User: A proline stands out among the charged side chains at this site on the YCII-related domain-containing protein from Mucor. How do edits to a nanobody against it fare?

Target: MTDKHHFMVVLHDYTDSGALDRRLSVRDKHLQGALKAESEGNLLVGGAILDNHESSKMKGSVLLLAAKSIEEIDDMIIQDPYYKAKVWEKWEVYPIKW

Starting nanobody: EVQLQASGGGLVQAGGSLRLSCAASRSLFDFDIMGWYRQAPGKQRELVASILSSGVTYYPDSVKGRFAISRDNAENTVYLQMNSLKPEDTAVYYCNTWEGYSRDFWGQGTQVTVSS

This is the structural model for those sequences.
Amino acid sequence: MTDKHHFMVVLHDYTDSGALDRRLSVRDKHLQGALKAESEGNLLVGGAILDNHESSKMKGSVLLLAAKSIEEIDDMIIQDPYYKAKVWEKWEVYPIKW
Amino acid sequence: EVQLQASGGGLVQAGGSLRLSCAASRSLFDFDIMGWYRQAPGKQRELVASILSSGVTYYPDSVKGRFAISRDNAENTVYLQMNSLKPEDTAVYYCNTWEGYSRDFWGQGTQVTVSS
Repeated sequence: MTDKHHFMVVLHDYTDSGALDRRLSVRDKHLQGALKAESEGNLLVGGAILDNHESSKMKGSVLLLAAKSIEEIDDMIIQDPYYKAKVWEKWEVYPIKW
Repeated sequence: EVQLQASGGGLVQAGGSLRLSCAASRSLFDFDIMGWYRQAPGKQRELVASILSSGVTYYPDSVKGRFAISRDNAENTVYLQMNSLKPEDTAVYYCNTWEGYSRDFWGQGTQVTVSS
């Protein structure tokens, strides 16, 4: 029924020393939004990007999303707690076939 | 609905200090993020300080070490202490609160003018 397409989004955290603390401070709110988007079929997969598997320090996010356009993706990102709290600094959007 | 009343702006000489206040019509415990933004003529609005409900703060490099955000939960007020002011800090300053997706609230601005 919807005209949605699939996208992969790679998001990069700020690199200042406080960025991880900000991420952890709003993570519960971010996950609440992610669970809602998943239940609506808009978020297919989400995860943290790590520096490596040994230290597992989070430095970004990867999202597989269903949306009508890249503009809709950008709108979703700027409303996210991670954007508002200065966790996510920049991102790339890739159209994909799922 | 949230009302935000920003005050404390004015004219100050370079090197001086000002404290801005933003009184909220609801408990500050309702908000996940509180912040101060500024907009100079011909420029885009930019964040200069934020404080999360956890107490964690953020400052861009342009004001880090000079500006401090704080809050008084008993008075439902957020403050911006601005020290070592420079002419480039001249702008209209706005307070903002956020309590969830698509629920930003903005105050009216207060003018800060820094003369050399």

Expert: The structures and outcomes here are all computed predictions, not experimental measurements. Numbering runs sequentially along each chain, with no antibody scheme. That proline is the target's Pro81, on a largely helical surface that includes Arg22, Lys29, Lys84 and Lys86.

User: What does L52V/Y58L do in CDR2?

Expert: The design ranks far lower. In the starting baseline, Leu52 rests against the target's Arg22 and Ala85, and Tyr58 against its Arg22 and Lys86. Both replacements are smaller and may leave gaps, but the variant has no reliable pose, and neither edit can be singled out.

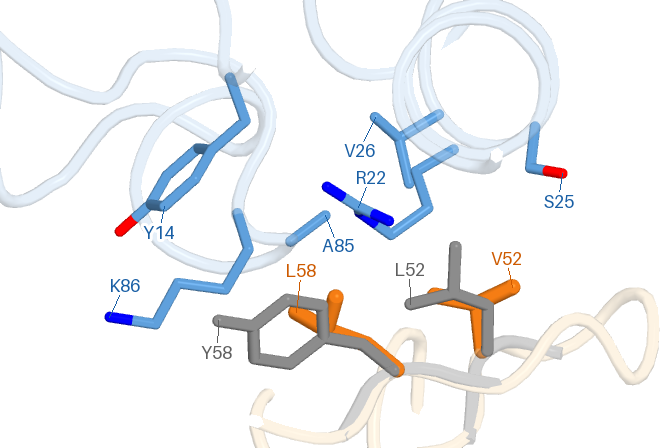
L52V/Y58L laid onto the earlier pose near the target's Arg22, Ala85 and Lys86, with old side chains gray, new ones orange and target residues blue. Only one of the repeated predictions is pictured each time, with dashes for its possible hydrogen bonds; the discussion ignores those that don't recur across predictions.

User: And R103E, in CDR3?

Expert: Predicted affinity rises, and this becomes the baseline. Neither side chain touches the target consistently, so contacts don't explain it. Swapping a positive charge for a negative one may suit the lysine-rich site at a distance.

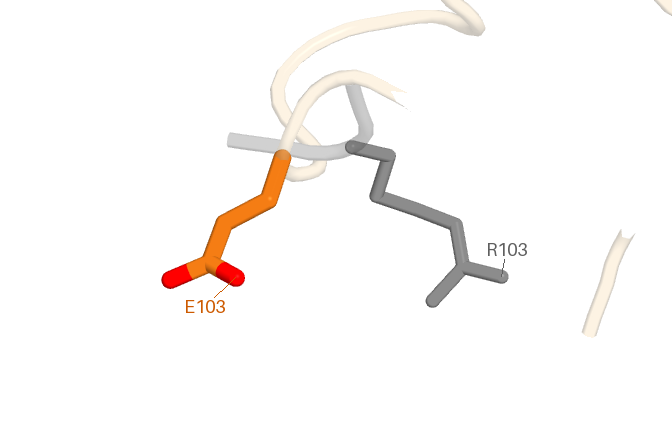
R103E, with no target residue close enough to draw.

User: What about S54Q/Y101F?

Expert: The modelled interface deteriorates. In CDR2, Gln54 touches the target's Ser25 without the hydrogen bond Ser54 makes. In CDR3, Phe101 still meets the target's Gly33 and Pro81 but loses Gln79 and, lacking a hydroxyl, tyrosine's hydrogen bonds to the Lys29 and His30 backbone. Either loss could matter.

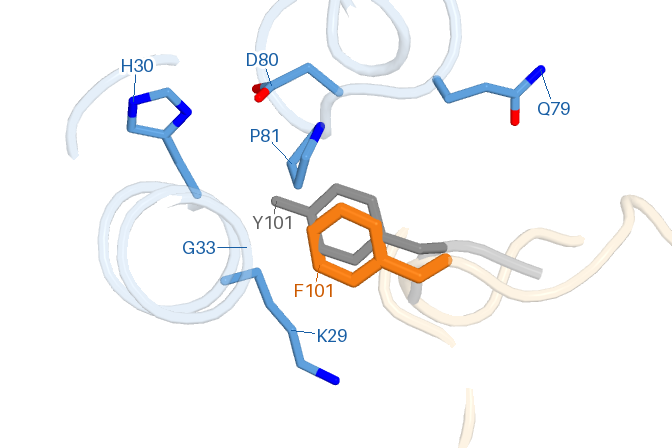
Y101F beside the target's Lys29, His30, Gly33 and Pro81.

User: How does S54Y do?

Expert: It is predicted to be harmful. The bulky ring only grazes the target's Ser25, and the hydrogen bond disappears. Serine's short reach seems to place its hydroxyl better.

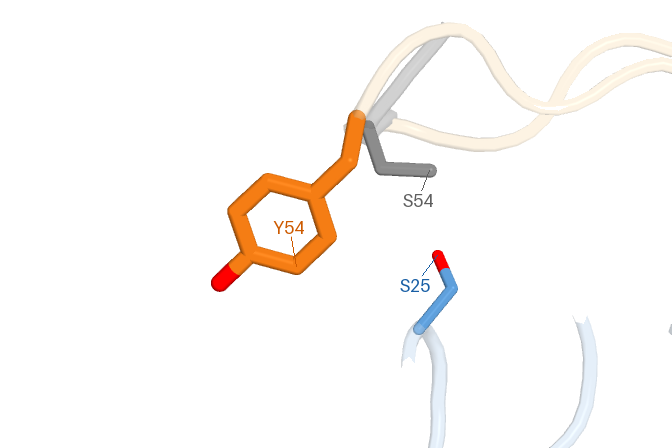
S54Y next to the target's Ser25.

User: And S54E/S102H?

Expert: Predicted affinity falls sharply, and no dependable pose emerges. Glutamate replaces the serine bonded to the target's Ser25, while Ser102, in CDR3, has no stable contact to lose. That hints at position 54 again, though histidine could also disturb its loop.

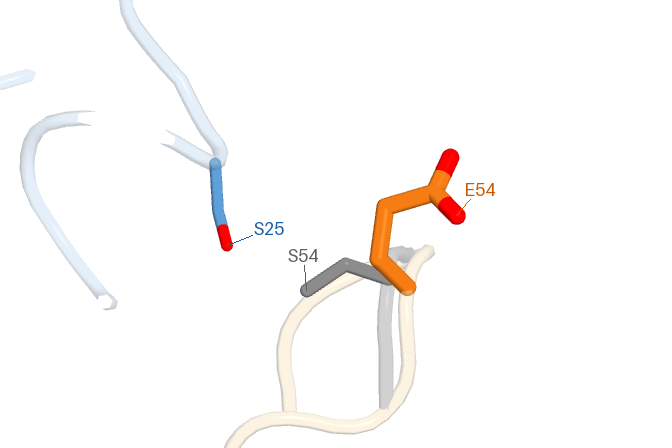
S54E laid onto the earlier pose, by the target's Ser25.

User: What happens with I33F/Y58F?

Expert: The modelled interface improves, so both edits join R103E in the baseline. In CDR1, Phe33 keeps isoleucine's contact with the target's Ala85 but gives up Lys84. Phe58 meets the target's Arg22 and Lys86 as tyrosine does. Elsewhere, the binder's Leu52 gains Ser25 and Val26, and its Trp98 gains Ala85, although its Tyr101 loses the bond to the Lys29 backbone. Tighter nonpolar packing may be the benefit.

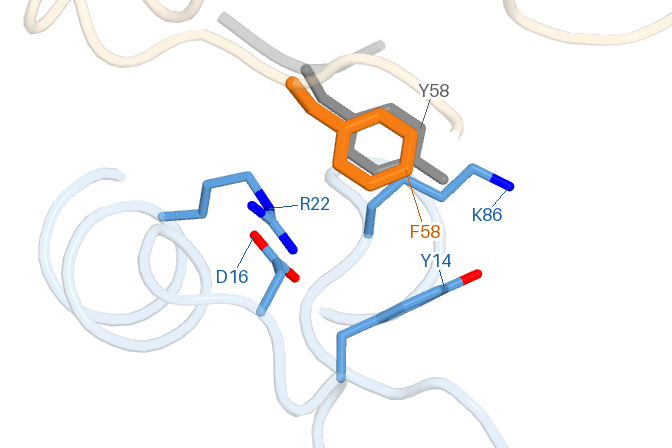
Y58F near the target's Arg22 and Lys86.

User: What does T57L do in CDR2?

Expert: It is predicted to be harmless but no help, so the baseline stays. Threonine merely brushes the target's Arg22, and leucine makes no lasting contact. The binder's Tyr101 gains a bond to the target's His30 backbone, while its Leu52 loses Ala85. Position 57 appears peripheral.

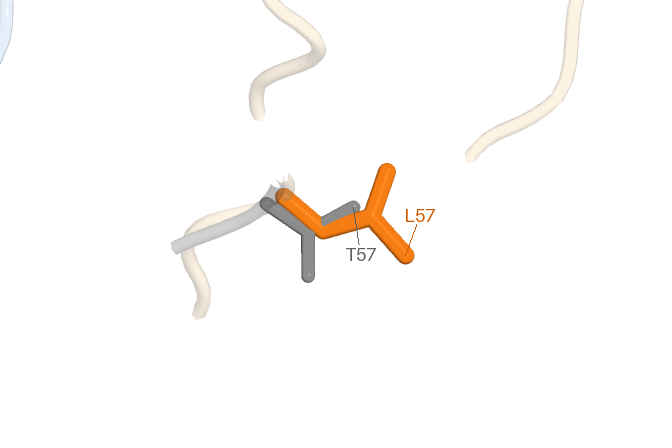
T57L, with no target residue within drawing range.

User: And F33L?

Expert: This ranks lower. Leucine still touches the target's Ala85, but the binder's Leu52 loses Ser25, its Trp98 loses Ala85, and its Glu99 loses a salt bridge to Lys29. The phenyl ring may brace its neighbours better than leucine or isoleucine can.

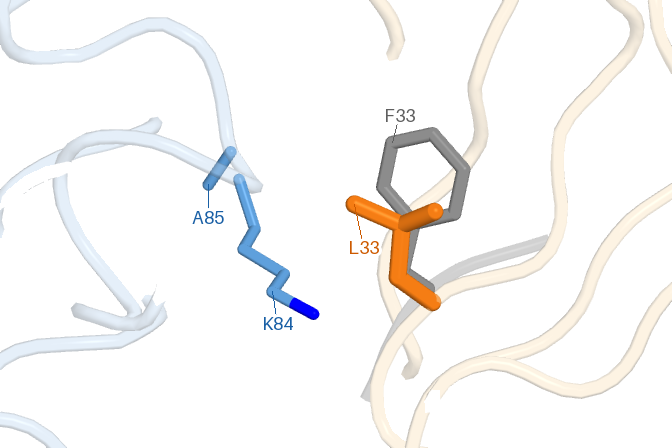
F33L beside the target's Lys84 and Ala85.

User: How does W98F fare in CDR3?

Expert: The modelled interface deteriorates badly. Phenylalanine meets the same target residues as tryptophan: Pro81, Lys84 and Ala85. The binder's Asp32 loses packing with the target's Lys29 and its Leu52 loses Val26, while its Tyr101 gains a bond to the His30 backbone. These shifts hardly explain so large a drop; perhaps the broader indole fills the space better.

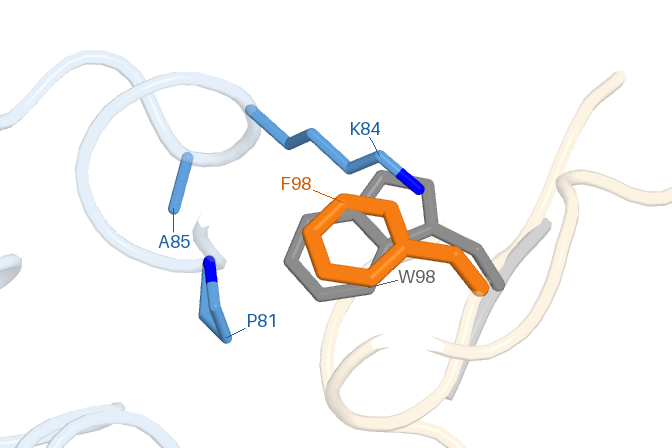
W98F against the target's Pro81, Lys84 and Ala85.

User: What about S53R/D104E?

Expert: The ranking is essentially unchanged, and the baseline stands. In CDR3, Glu104 preserves aspartate's salt bridge to the target's Lys84 and adds packing there. In CDR2, Arg53 brings a positive charge near the target's Lys29, where serine has no regular contact, and Leu52 loses the target's Ala85. Gains and costs may cancel, or all be small.

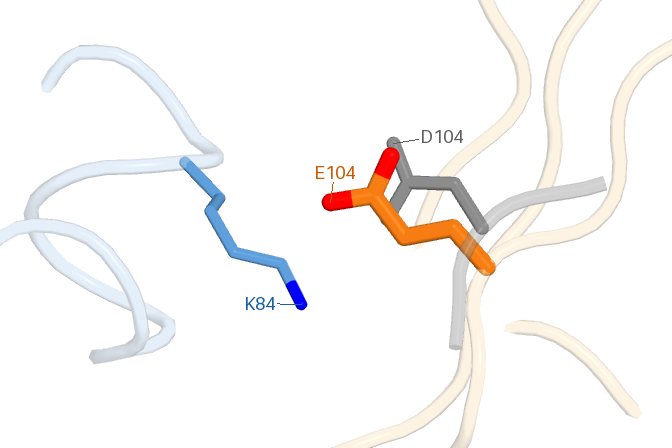
D104E next to the target's Lys84.

User: And L52F/F58Y?

Expert: Predicted affinity falls steeply. Phe52 touches the target's Arg22, Ser25, Val26 and Ala85, just as leucine does, while Tyr58 keeps Arg22 but loses Lys86. A rigid ring at 52 might fit poorly despite having the same neighbours, though this trial cannot separate the edits.

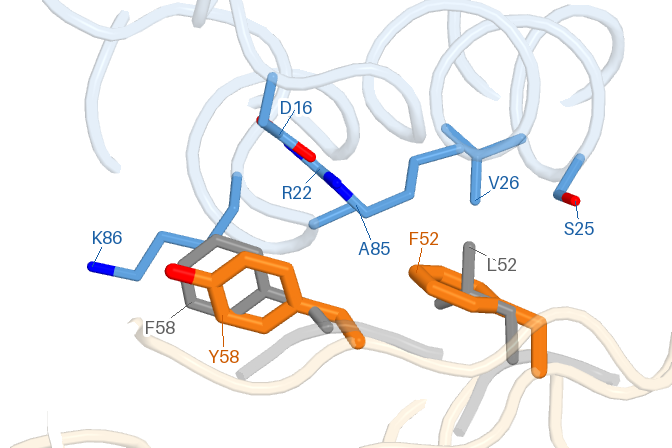
L52F/F58Y among the target's Arg22, Ser25, Val26, Ala85 and Lys86.

User: What does F58Y do alone?

Expert: It ranks about level, and the baseline keeps Phe58. Either ring lies against the target's Arg22 and Lys86, and the binder's Tyr101 gains a bond to the His30 backbone. The hydroxyl seems unimportant, which points to L52F for the preceding drop and I33F for the earlier gain.

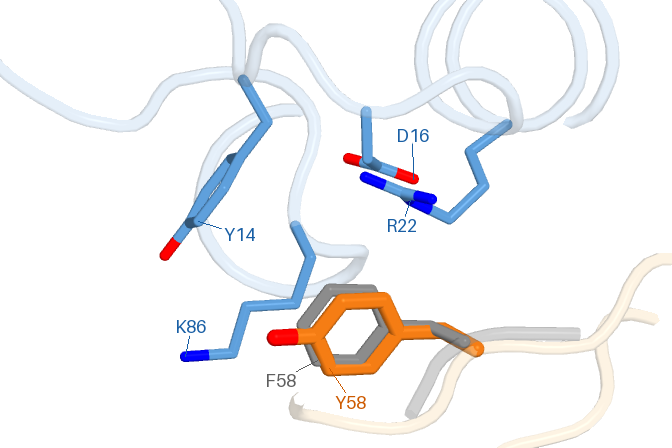
F58Y beside the target's Arg22 and Lys86.

User: How about L52I/E99S?

Expert: Together they are predicted to be very harmful. Isoleucine, branching closer to the backbone, keeps the target's Arg22 and Ser25 but loses Val26 and Ala85. In CDR3, Ser99 cannot replace glutamate's salt bridge to the target's Lys29. New contacts from the binder's Val56 to Gly18, and from its Thr57 backbone to Arg22, apparently don't compensate.

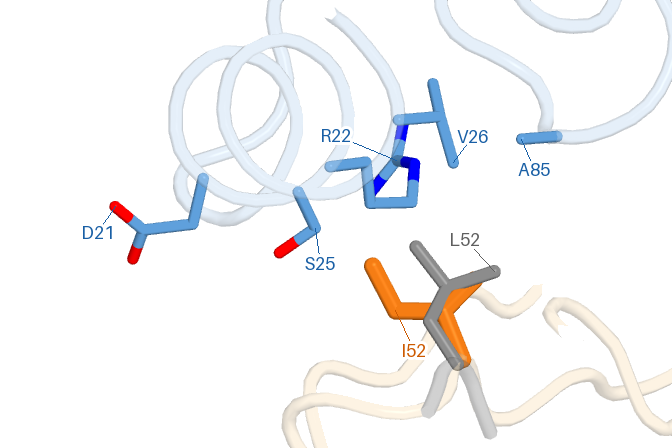
L52I near the target's Arg22, Ser25, Val26 and Ala85.

User: And L52I/G100A?

Expert: This ranks far lower, with no trustworthy pose. Besides replacing Leu52, it adds a methyl group to CDR3 where Gly100 skims the target's Lys29 and Pro81, possibly crowding them or straining the loop. Both isoleucine variants fare poorly, but neither isolates that edit.

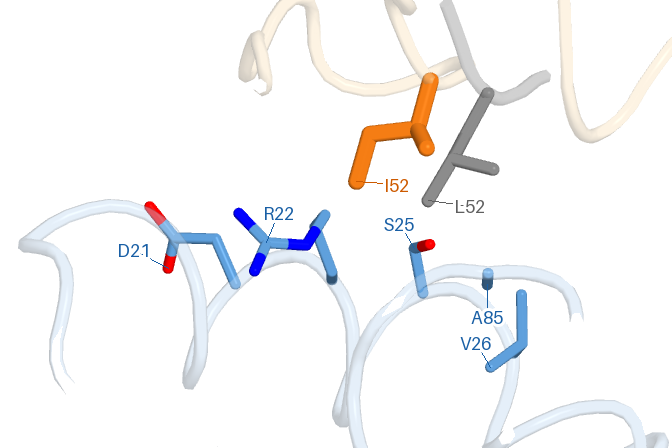
L52I with the target's Asp21, Arg22, Ser25, Val26 and Ala85.

User: What comes of F58Y/W98Y?

Expert: Predicted affinity falls a long way, and the pose is uncertain. Since F58Y alone changes little, W98Y is the likely cause. Like phenylalanine, tyrosine offers the target's Pro81, Lys84 and Ala85 one ring in place of two.

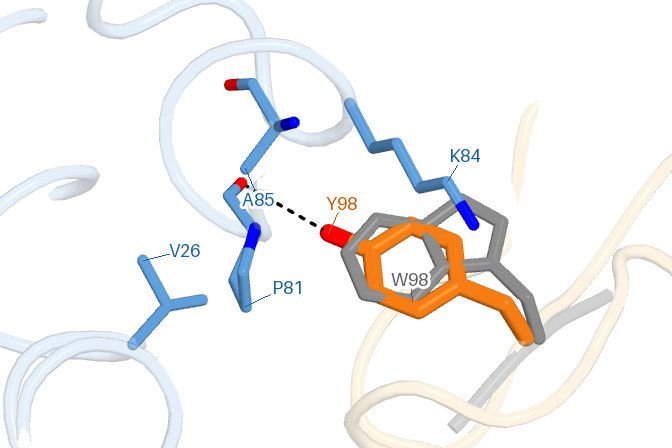
W98Y near the target's Pro81, Lys84 and Ala85.

User: And Y101K?

Expert: The modelled interface deteriorates severely. In this baseline, Tyr101 lies across the target's Gly33, Gln79, Asp80 and Pro81, hydrogen bonding to Asp80. Lysine touches only Asp80 and Pro81, without that bond. A flexible, positive chain seems a poor substitute for the ring, even beside an aspartate.

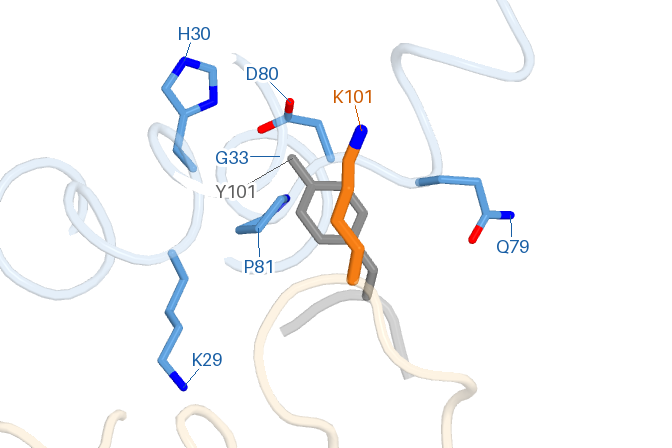
Y101K by the target's Gly33, Gln79, Asp80 and Pro81.

User: What about L52R?

Expert: It is predicted to be strongly harmful, and no convincing pose forms. Leucine nestles among the target's Arg22, Ser25, Val26 and Ala85. Arginine would probably force a long, charged side chain into that partly nonpolar patch, beside another positive charge.

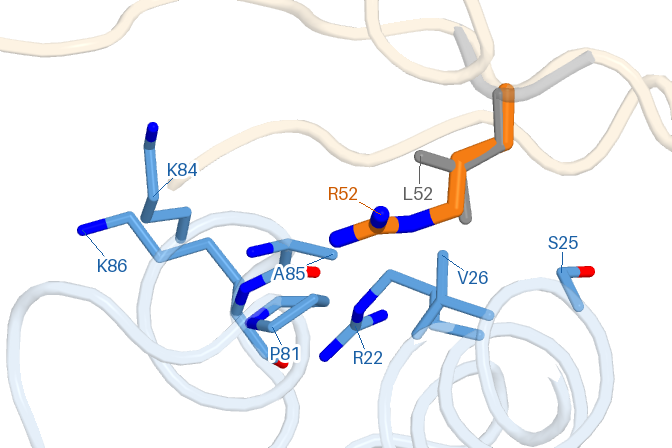
L52R laid onto the earlier pose, among the target's Arg22, Ser25, Val26 and Ala85.

User: Which design comes out best?

Expert: The one carrying I33F/Y58F/R103E. It ranks far higher than the start, with moderate confidence in its predicted interface.

Its sequence: EVQLQASGGGLVQAGGSLRLSCAASRSLFDFDFMGWYRQAPGKQRELVASILSSGVTFYPDSVKGRFAISRDNAENTVYLQMNSLKPEDTAVYYCNTWEGYSEDFWGQGTQVTVSS

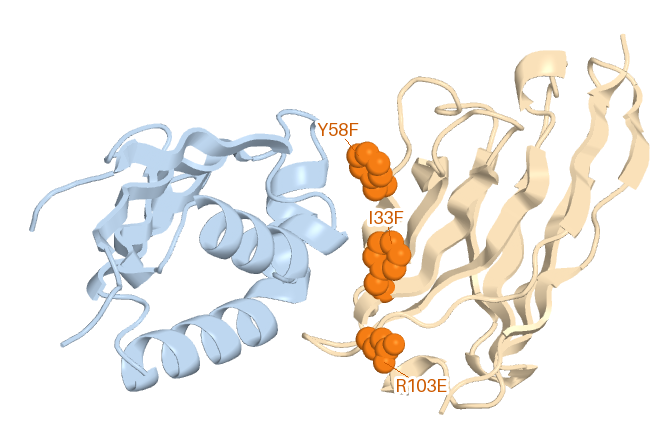
The final complex, with the target pale blue, the binder pale orange and side chains that differ from the start as orange spheres.

User: So what does this target want from a binder?

Expert: The predictions favor a closely fitted nonpolar core: the binder's Leu52 against the target's Arg22, Ser25, Val26 and Ala85, its Trp98 over Pro81, Lys84 and Ala85, and its Phe33 beside Ala85. Around that, they favor tyrosine at 101 near the target's Asp80 and Pro81, a small serine at 54 bonding to Ser25, and phenylalanine or tyrosine at 58 along Arg22 and Lys86.

The best model also pairs acids with the target's lysines, Asp32 and Glu99 with Lys29 and Asp104 with Lys84, and glutamate outranks arginine at binder position 103. The edits to avoid are a smaller ring at 98, leucine at 33, lysine at 101, bulk at 54 and replacements for Leu52, although several of those at 52 and 54 appear only alongside other edits.